The target was an RCK N-terminal domain-containing protein from Chloroflexota.

Target sequence: MRIWLIGADQAGTAALQQLRKNPDIEVVVSDAIEKPRAVEKRVIARVDYVESVTPANINQLARRVRPDIILIDRGALQRAFSRLSEGFAFAESIQNEIAAASDIPCITL

Starting nanobody sequence: QVQLVESGGGLVQAGGSLRLSCAASGSISSKNIMGWYRQAPGKQRELVAAINGVGNKLYADSVKGRFTLSRDNAKNTVYLQMNSLKPEDTAVYYCNVEADREYWGQGTQVTVSS

Computed backbone of the complex, before any changes:
């Protein structure tokens, strides 16, 4: 079973720690930044892809990853907008668009 | 592949207005997140305004109430109406599209004299 984790901030890092206890699960990790929390805390040495996942590109990127299920760390996108007054609402709207656009089942963490 | 063409920059006195345009072509639709960033000399590039695929908009706190972002989905074009311009708005303004990767225009200079 292959899981694509989009975002390795707080919730994504916790998910990685739990999922790697199951040897039948392969996790592919993407984050928009090179050193997200999971890398900073040395849960993983590096992400598999440093890239922004958007509603426009998620299905094209999924053809490369070939996941069975997608996990979205909402905190990773919120991180990009956290210093702006309406940044969390904007990030939530984008996350909903990503999940709605995906041909692969998404779970938001 | 996505190409971006910015226009509308220039020199204006404080209190004046400018309207920037960014036309996107290539593999792009109304689903793409589009926006404007700016970079002043010696500073990092910062977000000015962005619009997502459902029309929700985000503005930098420093421009809210003065700048208005709009999009013409039929033309894949975004417009930034900049009113009540201040000298601190002086920067190169870059159009951005988030598609399979980030694409950037070449930039248009906005200079606001006091």

All structures and outcomes here were computed from models of the binding interface, not measured.

The first step, N52→Q, changed a binder CDR2 asparagine that lay against target F90 and E97 and hydrogen-bonded to S93 and E97. The variant came out behind in the prediction. It could not be placed reliably on the target, perhaps because the extra methylene pushed the amide past its partners.

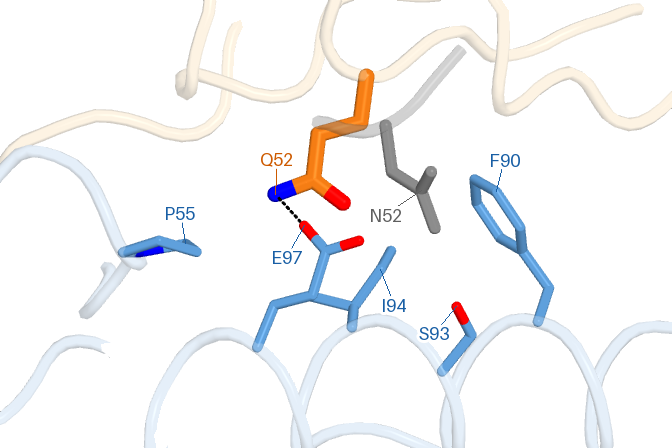
N52→Q is shown with the old side chain in gray, the new one in orange, and target P55, F90, S93, I94 and E97 in blue. Each close-up shows one of several predicted models, with close polar atoms joined by dashes; the text goes by what most predictions agree on, which may be fewer bonds.

N52→E, also made from the starting design, put a carboxylate in place of the amide that had bonded to target S93 and E97. It was predicted to be deleterious. The binding pose was again uncertain, though repulsion from target E97 was a plausible cause.

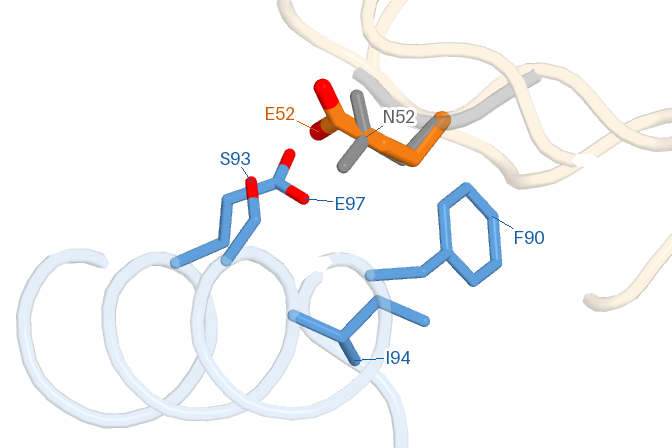
N52→E is laid onto the earlier pose beside target F90, S93, I94 and E97.

L58→Y replaced a CDR2 leucine nestled among target F81, L84, E86, G87 and F90. The mutation was predicted to destabilize the complex severely. No dependable pose emerged, and the phenol ring may have been too bulky for this largely nonpolar patch.

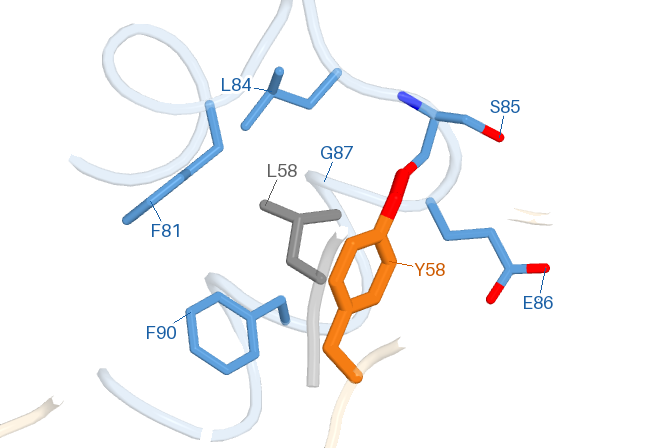
L58→Y is shown with target F81, L84, S85, E86, G87 and F90.

L58→R put a positive charge at the same site, close to target E86. This variant came out far behind in the prediction. Its placement was unresolved, but the cost of fitting a long, charged side chain among nonpolar groups probably outweighed any attraction to the glutamate.

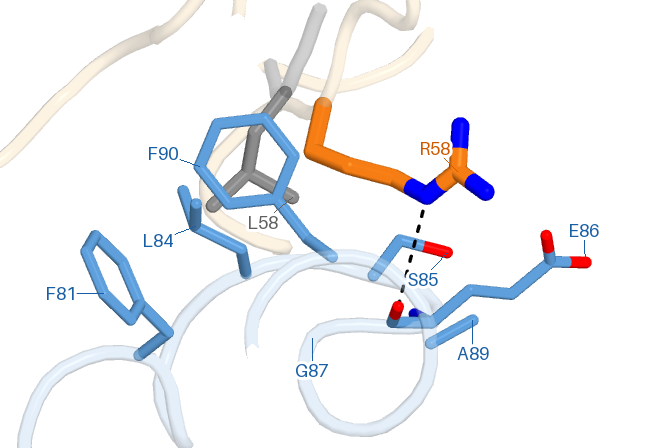
L58→R appears among target residues including F81, L84, E86 and F90.

L58→F offered the leucine's neighbors, including target F81 and F90, a purely hydrophobic ring. It was predicted to be strongly deleterious. The model again found no trustworthy pose. With neither a hydroxyl nor a charge to blame, size or shape became the likeliest problem shared by all three replacements.

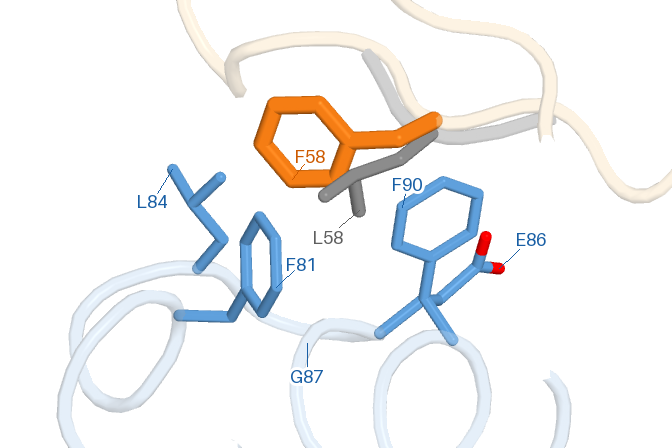
L58→F is laid onto the earlier pose beside target F81, L84, E86, G87 and F90.

N52→Y exchanged the asparagine touching target F90, S93 and E97 for an aromatic residue. It came out far ahead in the prediction and became the working design. The tyrosine gave up the asparagine's hydrogen bonds but rested against target P55, F90, I94 and E97. Binder I33 gained contact with target F81 and F90, and binder N56 with F90, while binder G53 lost its backbone hydrogen bond to target E97 and binder V54 stopped packing there. Broader nonpolar burial apparently more than repaid the lost bonds.

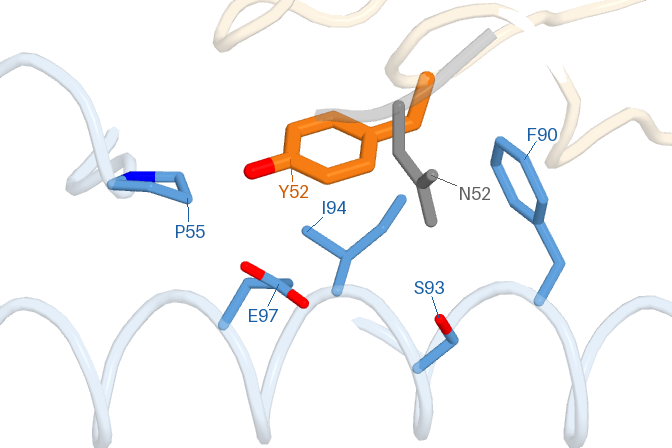
N52→Y is shown with target P55, F90, S93, I94 and E97.

With that tyrosine in place, K57→T shortened a CDR2 lysine that only grazed target F90. The mutation was predicted to be neutral and was not kept. Threonine made the same glancing contact, suggesting that this side chain contributed little.

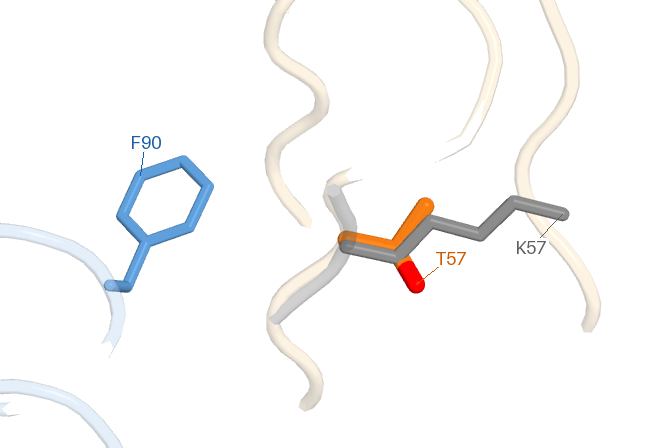
K57→T is shown beside target F90.

Y52→M substituted a flexible hydrophobic chain for the ring spanning target P55, F90, I94 and E97. It was predicted to destabilize the complex greatly. Methionine still reached P55, I94 and E97, but not F90. Binder I33 also parted from target F81 and F90, and binder E98 stopped packing against target S52. Hydrophobicity alone seemed insufficient without the ring's broad face.

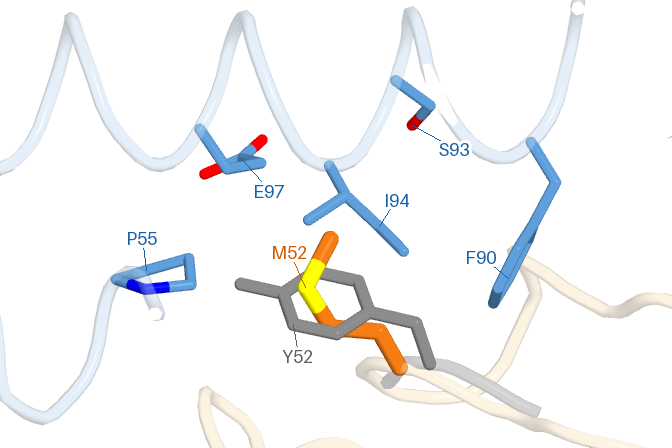
Y52→M is shown with target P55, F90, S93, I94 and E97.

Y59→F removed the hydroxyl from a CDR2 tyrosine that brushed target L84. The variant came out level in the prediction, leaving the working design unchanged. Phenylalanine touched L84 just as lightly, so the hydroxyl appeared dispensable.

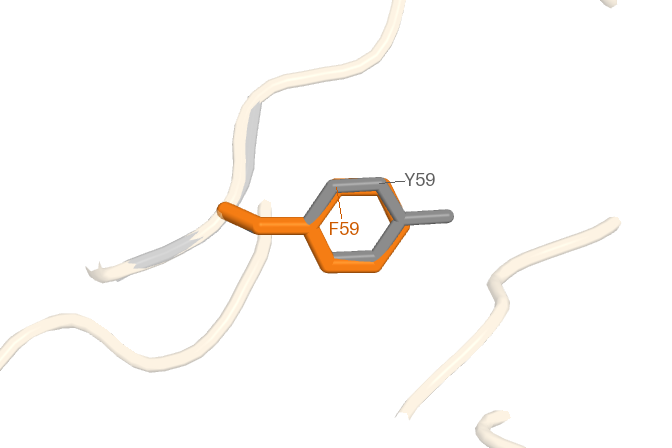
Y59→F is shown with no target residue close enough to draw.

In CDR1, K31→F replaced a lysine lying against target A56. The prediction put this variant far behind. The ring contacted both P55 and A56 of the target, but binder D100 in CDR3 lost its backbone-to-backbone hydrogen bond with target S52. Accommodating the ring may have disturbed the fit along this target loop.

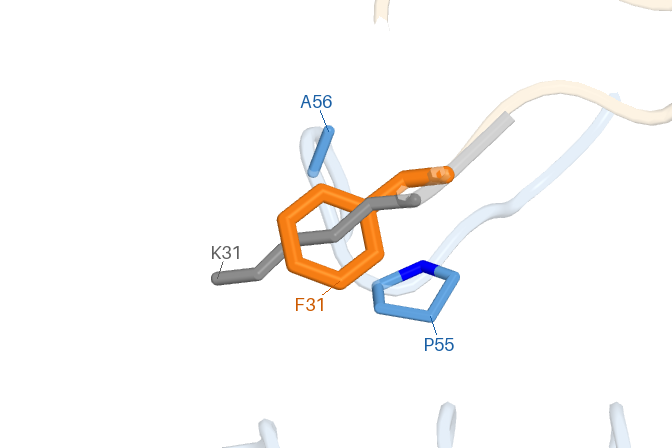
K31→F is shown beside target P55 and A56.

N56→F altered a CDR2 asparagine that leaned on target F90 and hydrogen-bonded to S93. It was predicted to be highly deleterious. No reliable pose was available to explain why, but phenylalanine could not have supplied that hydrogen bond and may have crowded the target helix.

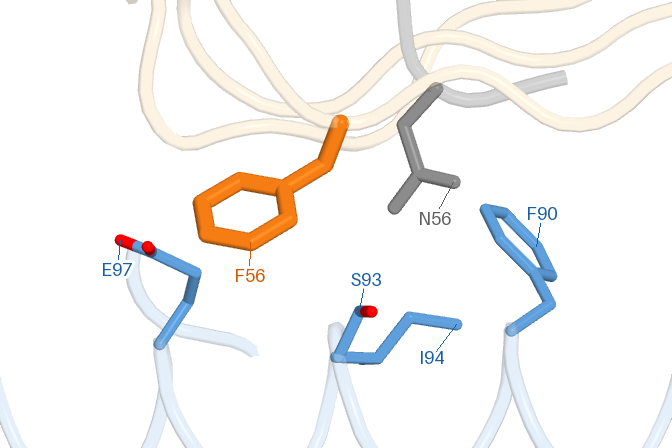
N56→F is shown with target F90, S93, I94 and E97.

E102→Q removed the charge from a CDR3 glutamate that had no persistent contact with the target. The mutation was predicted to be beneficial and joined N52→Y in the working design. Glutamine made no lasting contact either, so the contacts did not explain the gain. A longer-range electrostatic effect was one possibility.

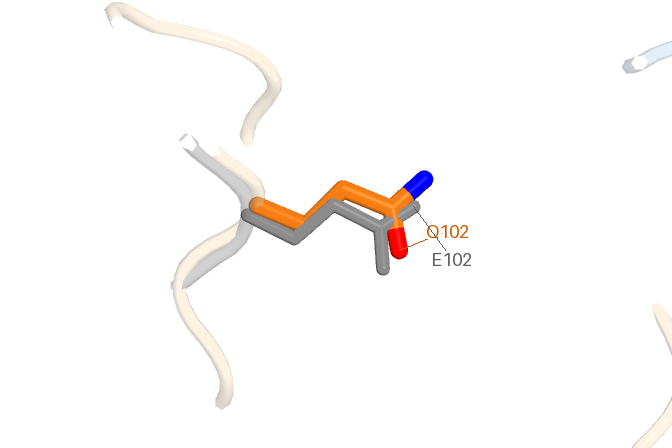
E102→Q is shown with no target residue near enough to draw.

Y52→G deleted the side chain that covered target P55, F90, I94 and E97. It came out far behind the updated working design in the prediction. Glycine only skimmed F90, I94 and E97, and binder I33 lost target F81. Binder G53 and V54 recovered their earlier contacts with target E97, apparently too little to make up for the ring.

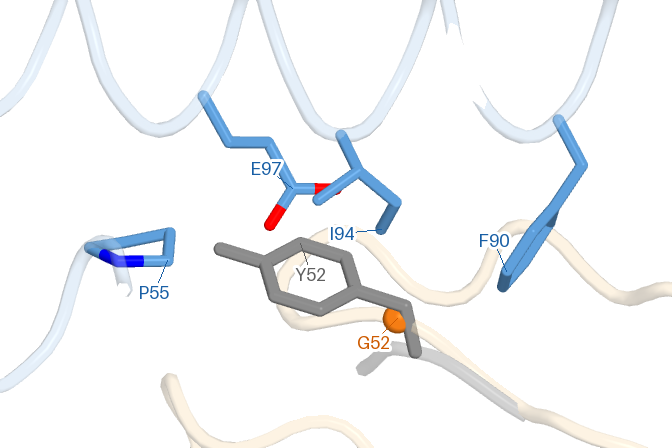
Y52→G is shown with target P55, F90, I94 and E97.

Y59→F was then repeated with E102→Q present, the tyrosine still making only faint contact with target L84. It was predicted to be neutral and was not carried forward. The faint contact persisted, again suggesting a peripheral position.

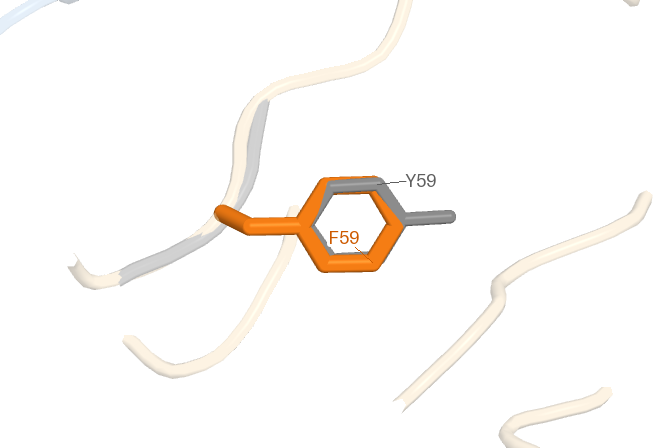
Y59→F appears alone, with no target residue within drawing distance.

Y52→S traded the ring lying across target P55, F90, I94 and E97 for a small polar side chain. The mutation was predicted to destabilize the complex. Serine touched F90 and hydrogen-bonded to E97, while binder V54 and N56 gained packing against target E97 and S93, respectively. Binder I33, however, lost target F81 and F90. The new contacts may explain why serine cost less than glycine or methionine.

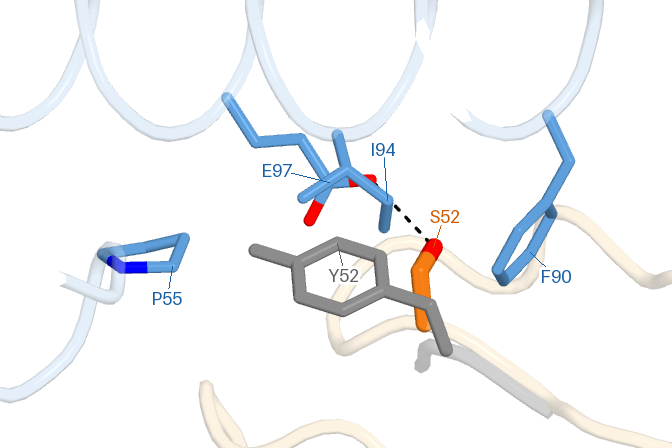
Y52→S is shown with target P55, F90, I94 and E97.

N32→S shortened a CDR1 asparagine in marginal contact with target T54 and A56. It came out behind in the prediction. Serine had no consistent partner, and contacts shifted elsewhere. The backbone of binder A99 gained hydrogen bonds to target T54 and N57, and binder D61 bonded to the backbone of target S85. Meanwhile, binder I33 lost target F81, and target S52 lost its packing with binder E98 and its backbone bond with binder D100. The asparagine may have helped to position the neighboring loops.

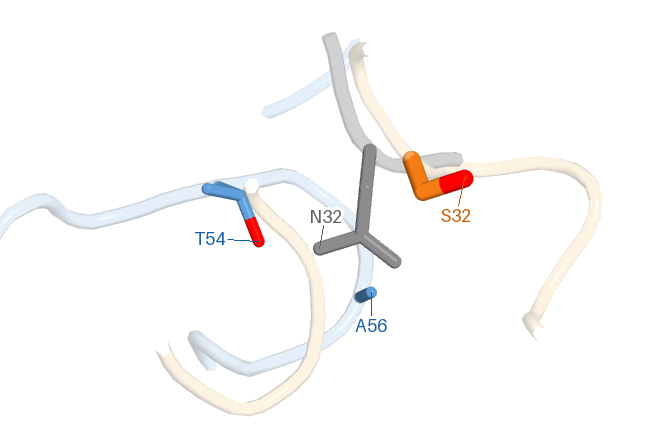
N32→S is shown beside target T54 and A56.

L58→A trimmed the leucine surrounded by target F81, L84, E86, G87 and F90. The mutation was predicted to be neutral, and the working design kept leucine. Alanine retained only L84 and F90, but binder A50 reached target F81, and binder Y59 formed a backbone-to-backbone hydrogen bond with target S85. Binder K31 left target A56 for a salt bridge with E97. The interface seemed able to settle around a smaller residue, although the larger ones had been tested only in the starting design.

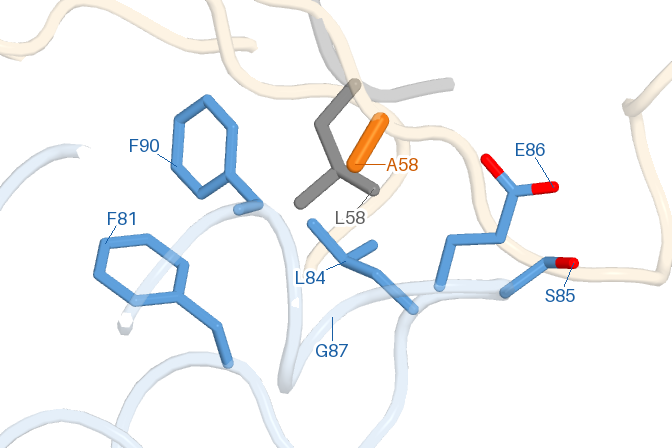
L58→A is shown with target F81, L84, S85, E86, G87 and F90.

The best design overall was N52→Y + E102→Q, which came out far ahead of the start in the prediction and had a confidently modelled interface.

Final sequence: QVQLVESGGGLVQAGGSLRLSCAASGSISSKNIMGWYRQAPGKQRELVAAIYGVGNKLYADSVKGRFTLSRDNAKNTVYLQMNSLKPEDTAVYYCNVEADRQYWGQGTQVTVSS

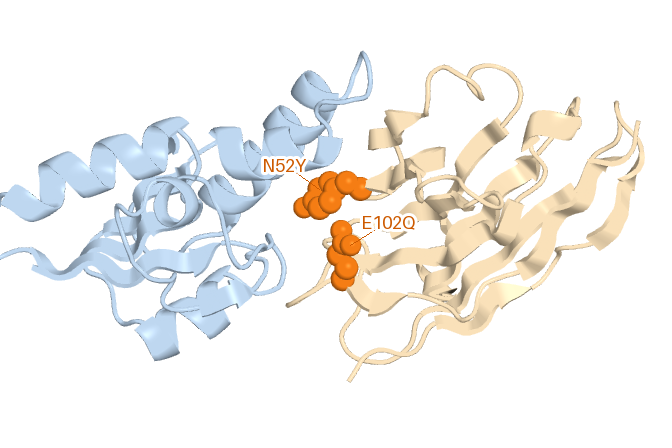
The final complex is shown with the target in pale blue, the binder in pale orange, and the side chains from N52→Y + E102→Q as orange spheres.

The predictions favored a binder that covered the target's nonpolar helical residues F81, F90 and I94. Tyrosine was the best residue tried at binder position 52, where it bridged target P55 and the helix bearing F90, I94 and E97. Binder I33, L47, A50 and L58 supplied the surrounding aliphatic surface, with leucine or alanine acceptable at 58. Around this core, binder N56 and D61 hydrogen-bonded to target S93 and S85, binder K64 formed a salt bridge with target E86, and binder E98 and D100 held target S52. Of those polar binder residues, only N56 was tested directly. Away from these contacts, glutamine was preferred to glutamate at binder position 102.

On the binder, the predictions argued against aromatic residues or arginine at 58, phenylalanine at 31 or 56, serine at 32, and small or flexible replacements for the ring at 52. They rewarded added aromatic bulk only at 52, where the target appeared to offer both room and a matching surface.